The target is 50S ribosomal protein L32 from Verrucomicrobiae.

Target sequence: MATTQERNQNRSRPTKSNSERRKRQAVHRKRLVALGMDEAVVALMSSKDVRDKLKRPAKVAKEFADKK

Starting nanobody (VHH), numbered sequentially rather than by an antibody scheme: QVQLVESGGGSVQAGGSLRLSCAASGNTSILKLMGWFRQGPGKEREGVASIRVRSGRAYYTDSVKGRFTISQDNAKNTIYLQMNSLKPEDTAMYFCAGIKGLDEDSDVLDLLYYWGRGTQVTVSS

Structure prediction before any mutation:
């Protein structure tokens, strides 16, 4: 059976920019968790929502400071 | 290594209810989170609900909050999605996901998702 991880690798083959965007998005999810967001919430977010949140990292950190 | 099998999809009238199940098997101890995602016709896959396997704490997107409930039965490695007050816009293929959490030590930069094959939910007006 094909796995999601194998399909993700296949989808990133066509260009380097797609691979770089996926790596940056994963680092961005790590950053949201480091700023205090729950990993379960971050897992549900679209790539666009992750990027939009990271436009205001100080706001994110303030919003989730007490939720750690 | 991890297999996920969804069940419980079908067709219902608007206002109706359905309960989805997702049974996990294989090396399930690696999963930190489980969740439900959906993809409507011509749309991107979107998150619906997630649950922390250890604590049972649940999270919901705004579009389903108050109508859908995610729950778990740890003895069966199974999660559920109770869907009430269904609307035509809830029509989608629903996918179960198992999620290995972020690893502080590793070069892995993404959440690792294991996907089921999906179960269709169709809500007619």
């Amino acid at each position: 059976m094909a796995t999601t991880q194998e399909r993700n690798q296949n989808r990133s083959r066509p260009t380097k920019s797609n691979s770089e965007r996926r790596k940056r998005q994963a680092v961005h999810r790590k950053r949201l968790v480091a700023l205090g967001m729950d990993e379960a919430v971050v897992a549900l977010m679209s790539s666009k929502d992750v990027r939009d949140k990271l436009k205001r990292p100080a706001k994110v950190a303030k919003e989730f400071a007490d939720k750690k | 290594q991890v297999q996920l099998v969804e069940s419980g999809g079908g067709s219902v009238q608007a206002g109706g209810s359905l309960r989805l199940s997702c049974a996990a098997s294989g090396n399930t101890s690696i999963l930190k989170l489980m969740g439900w995602f959906r993809q409507g016709p011509g749309k991107e896959r979107e998150g619906v609900a997630s649950i922390r396997v250890r604590s049972g704490r649940a999270y919901y997107t705004d579009s389903v909050k108050g109508r859908f409930t995610i729950s778990q039965d740890n003895a069966k490695n199974t999660i559920y999605l109770q869907m009430n007050s269904l609307k035509p816009e809830d029509t989608a293929m629903y996918f179960c996901a198992g999620i290995k959490g972020l690893d502080e030590d590793s070069d892995v930069l993404d959440l690792l998702y294991y996907w089921g094959r999906g179960t269709q939910v169709t809500v007619s007006s």

All structures and binding outcomes here are predictions from a modeled interface, not measurements.

The first design is L33Y+L109A, made on the starting nanobody, which serves as the template until a design improves on it. The binder's Leu33, in CDR1, rests against target Glu39 and Ala40, and its Leu109, in CDR3, against target Ala26 and Val27. The pair is predicted to be harmless but no gain, so the template stays. Tyr33 adds a hydrogen bond to Glu39, while Ala109 only grazes the target and two polar links to target Asp38 disappear. Gains and losses may cancel.

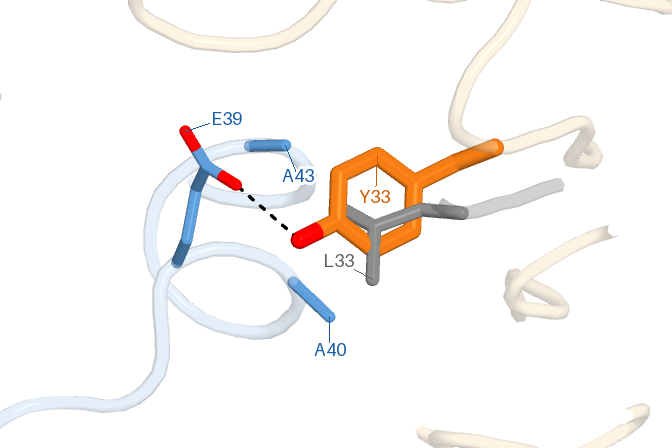
L33Y beside target Glu39, Ala40 and Ala43, with the old side chain gray, the new one orange and target residues blue. These views use one predicted model apiece and draw its polar contacts as dashes; the text goes by what most predictions agree on, which may be fewer bonds.

K32R+Y59K changes binder Lys32, which forms a salt bridge with target Glu39, and Tyr59 in CDR2, which hydrogen-bonds to target Asp38 and covers Ala40 and Val41. This design is predicted to be harmful. The nanobody docks differently, with Arg32 lacking a stable partner and Lys59 against target Leu44 and Met45, near the like charge of Arg29. Lost anchoring and repulsion could both contribute.

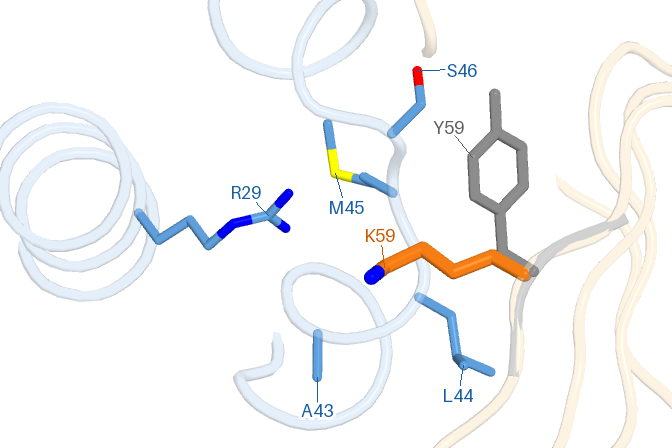
Y59K near target Arg29, Leu44 and Met45, with the old binder laid onto the new pose.

In S50K+D110N, binder Ser50 of CDR2 starts out hydrogen-bonded to the backbone of target Ala40 and touching Leu44, while Asp110 of CDR3 brushes target Ala26 and Arg29. The swaps are predicted to be very harmful. No reliable docking emerges. A long, charged lysine may fit poorly where serine sits so close to the target backbone, though its effect is not isolated.

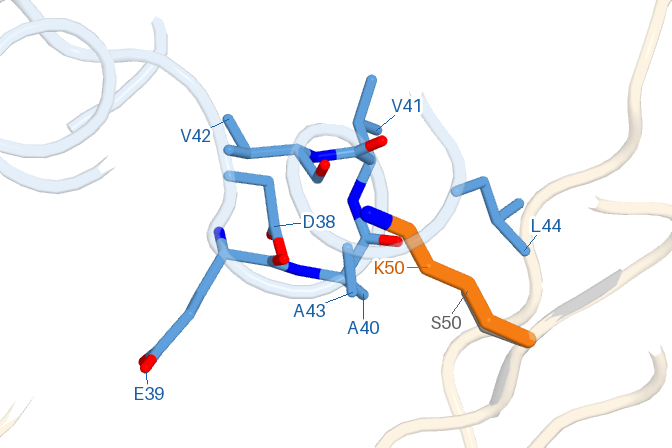
S50K laid onto the earlier pose, beside the target stretch from Asp38 to Leu44.

K32G+Y113M replaces the binder lysine paired with target Glu39 and the CDR3 tyrosine that hydrogen-bonds to the backbone of target Ala43. It is predicted to be severely harmful. The nanobody cannot be placed with confidence, perhaps because two polar anchors go at once or because glycine loosens CDR1.

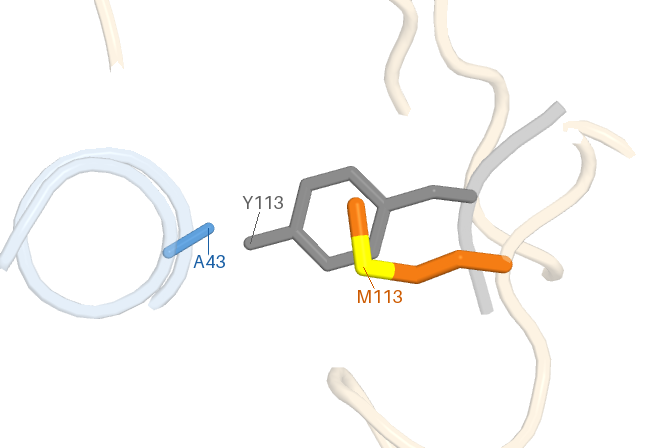
Y113M beside target Ala43.

S50M+Y113L alters the two binder side chains that bond to the target backbone at Ala40 and Ala43. The prediction is a harmless change, and the template is kept. Met50 lies against target Ala40 and Leu44, while Leu113 finds no lasting partner and binder Phe37 and Leu111 each lose some packing. Both hydrogen bonds thus seem dispensable here, possibly because flexible methionine compensates with nonpolar contact.

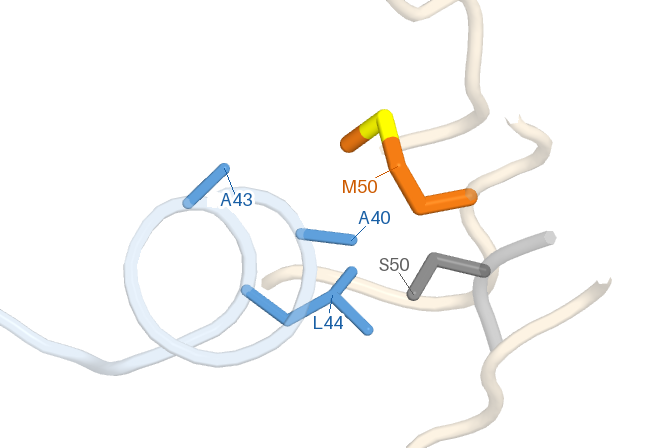
S50M among target Ala40, Ala43 and Leu44.

R52Y+R57K swaps two CDR2 arginines: Arg52 makes a salt bridge with target Asp38, and Arg57 has no regular partner. This design is predicted to be helpful and becomes the template. Tyr52 packs against target Asp38 and Ala40, hydrogen-bonding to the former and to the backbone of the latter. Lys57 stays out of contact, so the ring's mix of packing and polar bonding is the likelier explanation, although neither swap is tested alone.

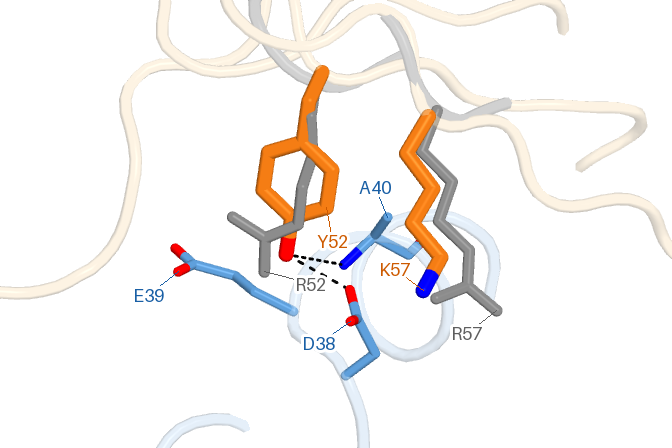
R52Y and R57K, with target Asp38, Glu39 and Ala40.

S50D+L109F takes the binder serine beside target Ala40 and Leu44 together with the leucine on target Ala26 and Val27. The combination is predicted to be very harmful. With no trustworthy docking, there are no new contacts to read. Burying a carboxylate near the target backbone could be costly, and so could accommodating the larger ring at 109.

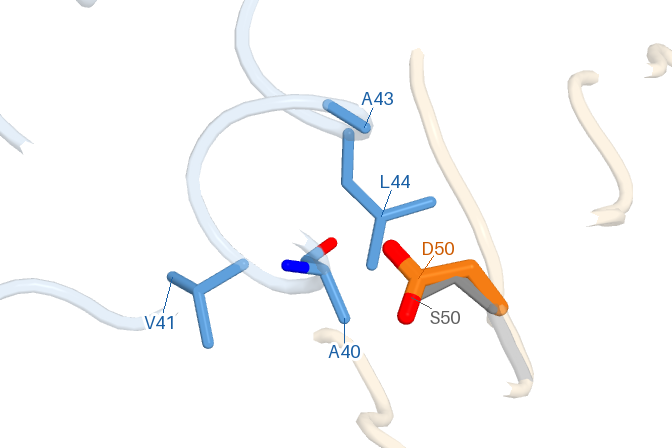
S50D laid onto the earlier pose, near target Ala40, Val41, Ala43 and Leu44.

D107Y+V108A changes two CDR3 residues that have no consistent hold on the target. These swaps are predicted to be helpful, and both enter the template. The pose shifts, with Tyr107 lying against target Lys23 and Ala108 skimming Arg22. Binder Leu109 trades target Ala26 for Gln25 and a backbone hydrogen bond with Arg22. Binder Leu102 moves from target Val33 to Arg29, which loses a salt bridge with binder Asp110. The benefit may come from reseating the loop as a whole.

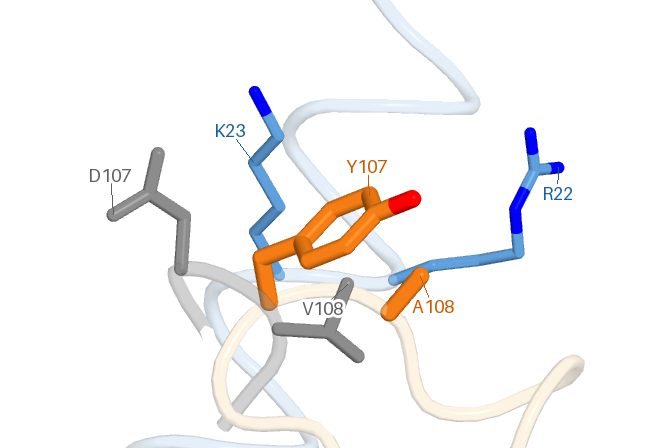
D107Y and V108A near target Arg22 and Lys23, with the old binder laid onto the new pose.

G101I+D110E stays in CDR3, where Gly101 just reaches target Glu39 and Asp110 now forms a salt bridge with target Arg22. The design is predicted to be helpful and is carried forward. Both new side chains touch the target only lightly, but their neighbors rearrange: Ala108 settles on target Ala26, and Leu109 bonds backbone to backbone with Ala26 and leans on target Lys30. This plausibly outweighs the loss of CDR1 packing on Glu39 and of the bond from binder Tyr52 to the target backbone.

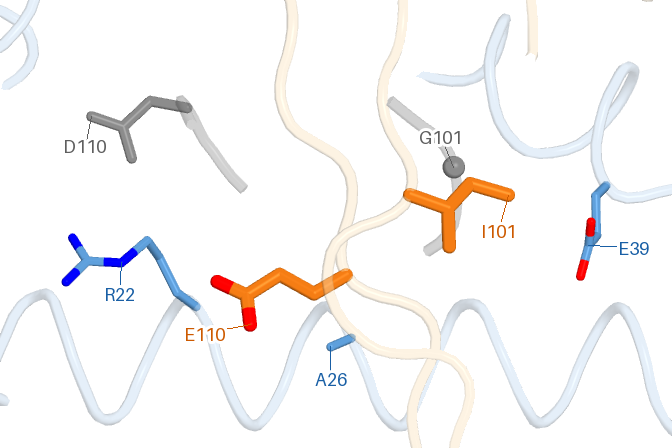
G101I and D110E with target Arg22, Ala26 and Glu39, the old binder laid onto the new pose.

T28I+V53T involves Thr28 in CDR1 and Val53 in CDR2, neither of which engages the target. It is predicted to be neutral, leaving the template as it is. The replacements also stay clear of the interface, which probably explains the result.

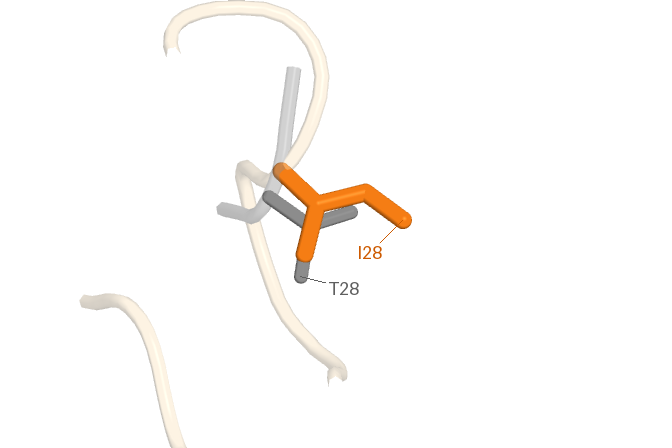
T28I, with no target residue near enough to draw.

Y52I+L109F replaces binder Tyr52, on target Asp38 and Ala40, and binder Leu109, whose side chain now meets target Arg29, Lys30 and Glu39. Together they are predicted to be strongly harmful. Ile52 loses Asp38 and scarcely reaches Ala40. Phe109 keeps the leucine's contacts and adds target Val33 and Val42, but binder Gly47 loses a backbone bond with target Leu44. Removing the tyrosine is a plausible cause, yet Phe109 also figures in an earlier large setback. More contacts need not mean a better fit.

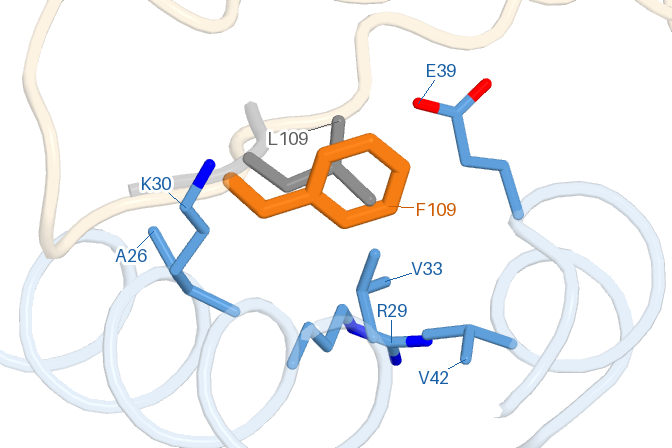
L109F among target Ala26, Arg29, Lys30, Val33, Glu39 and Val42.

V53T+D103Y pairs the earlier CDR2 swap with one in CDR3, both at residues without a stable target partner. The outcome is predicted to be harmless, and neither swap is adopted. Tyr103 packs against target Lys30 and Glu39 and hydrogen-bonds to the latter, while the backbone of binder Ser106 bonds to Lys30. These added contacts do not explain the lack of gain.

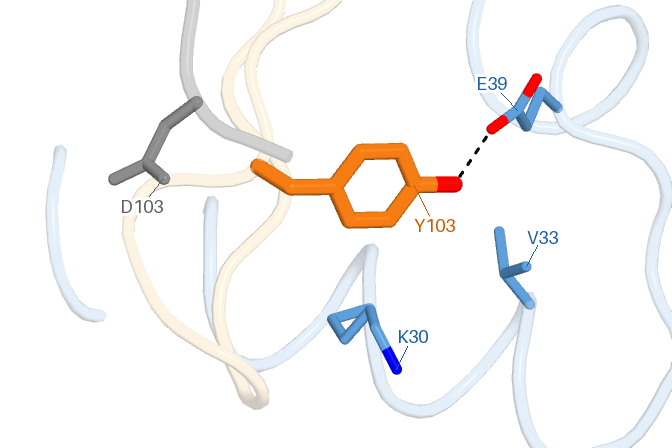
D103Y beside target Lys30, Val33 and Glu39.

In Y107E+A108V, binder Tyr107 by now only brushes target Ala26, Val27 and Lys30, and binder Ala108 sits on Ala26. No real change is predicted, so the template holds. Glu107 is just as peripheral, and Val108 extends to Val27. With the loop seated this way, neither tyrosine nor alanine seems essential.

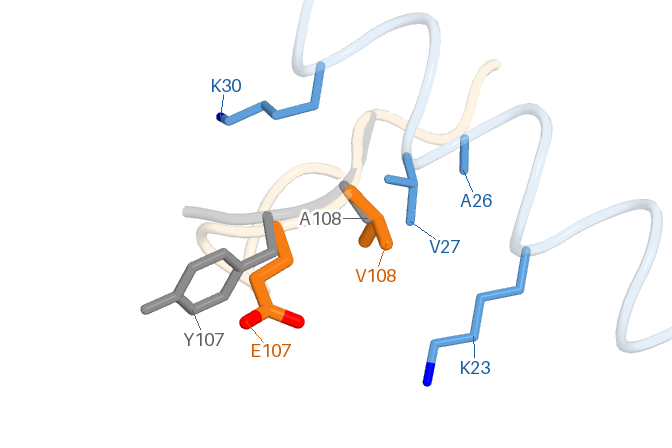
Y107E and A108V near target Lys23, Ala26, Val27 and Lys30.

L33I+L112I moves the branch point in two binder leucines, Leu33 on target Ala40 and Leu112 without a regular contact. This is predicted to be harmless, with no advantage to carry forward. Ile33 reaches target Glu39 as well, binder Tyr52 regains its bond to the Ala40 backbone, and Ile112 remains unengaged. Such similar side chains probably do much the same job.

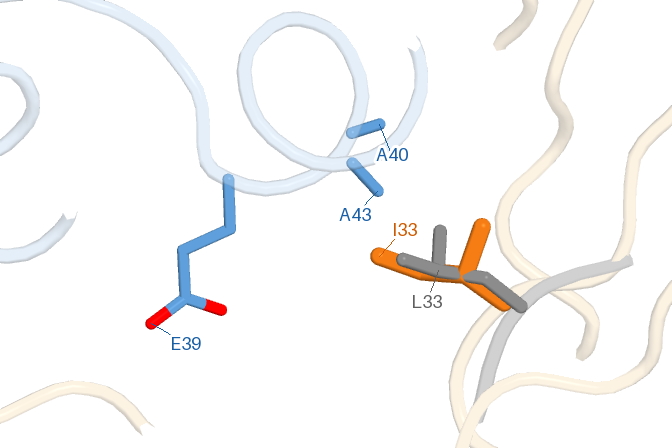
L33I beside target Glu39, Ala40 and Ala43.

Y52F+I101H removes the hydroxyl through which binder Tyr52 bonds to target Asp38 and replaces Ile101, at the edge of target Glu39. The design is predicted to be harmful. Phe52 still packs against target Asp38 and Ala40 but cannot form the hydrogen bond, while His101 remains marginal. This suggests that the hydroxyl matters, though histidine may share the cost.

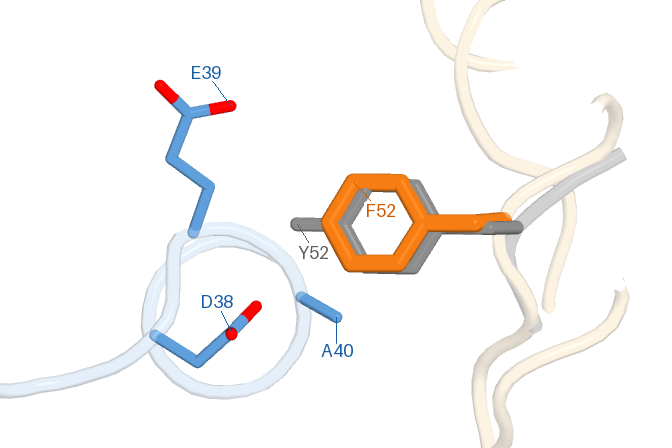
Y52F against target Asp38, Glu39 and Ala40.

S50F+Y107V changes binder Ser50, tucked against target Ala40 and Leu44, and binder Tyr107, in light contact with target Ala26, Val27 and Lys30. A very harmful effect is predicted. Phe50 loses the bond to the Ala40 backbone and lies against target Ala43 and Leu44, whereas Val107 contacts much as tyrosine does. Since methionine is tolerated at 50 without that bond, the rigid bulk of the ring is the likelier problem.

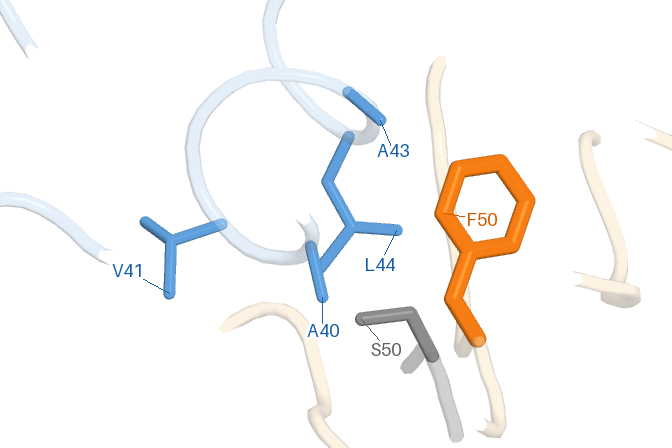
S50F among target Ala40, Val41, Ala43 and Leu44.

S55T+D105G alters Ser55 of CDR2, which has no steady partner, and Asp105 of CDR3, whose backbone hydrogen-bonds to target Lys30. The pair is predicted to be neutral, and the template stands. Thr55 stays off the target and Gly105 keeps the bond, as one might expect of an interaction that needs no side chain.

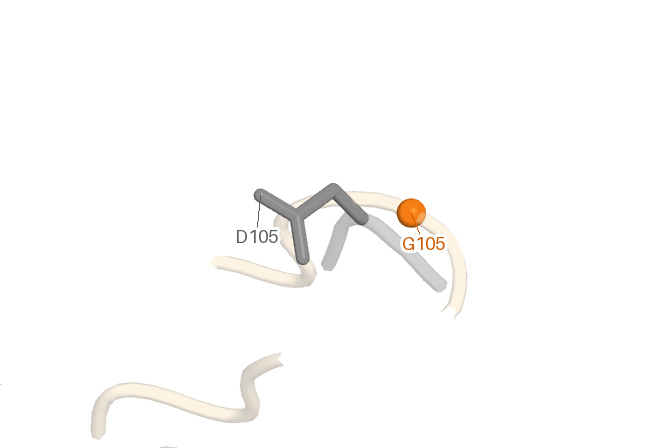
D105G, with no target residue drawn.

The best design overall carries R52Y+R57K+G101I+D107Y+V108A+D110E. It is predicted to bind far better than the starting nanobody, with moderate confidence in the modeled interface.

Its sequence is: QVQLVESGGGSVQAGGSLRLSCAASGNTSILKLMGWFRQGPGKEREGVASIYVRSGKAYYTDSVKGRFTISQDNAKNTIYLQMNSLKPEDTAMYFCAGIKILDEDSYALELLYYWGRGTQVTVSS

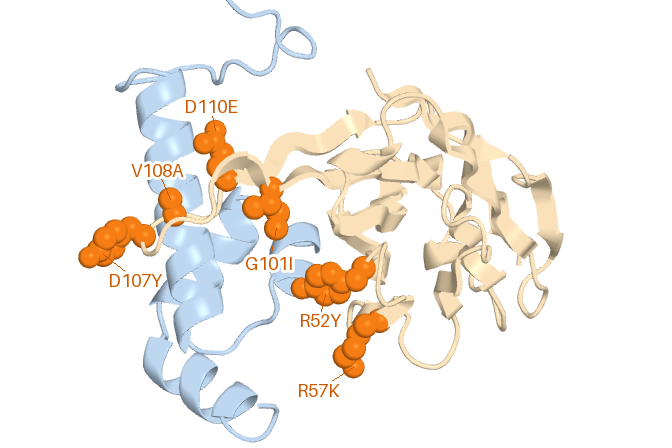
The whole final complex, with the target pale blue, the binder pale orange and side chains that differ from the start as orange spheres.

The predictions favor a binder that holds two neighboring parts of this target. On the stretch from Asp38 to Leu44, they favor binder tyrosines at 52 and 59, whose rings cover target Ala40 while their hydroxyls bond to Asp38, and a lysine at 32 opposite target Glu39. Binder Leu33, Phe37 and Leu111 supply nonpolar packing, and Gly47, Ser50 and Tyr113 bond to the target backbone. Position 50 appears to suit a small or flexible uncharged side chain.

Along the target helix bearing Ala26, Arg29 and Lys30, the predictions favor a CDR3 seated through backbone hydrogen bonds at binder positions 105 and 109, with leucine packing at 109. The side chains at 103, 105, 107 and 108 show more latitude.

The swaps to avoid, bearing in mind that each is seen only alongside another, are lysine, aspartate or phenylalanine at binder position 50, isoleucine or phenylalanine at 52, lysine at 59, phenylalanine at 109, and arginine or glycine at 32.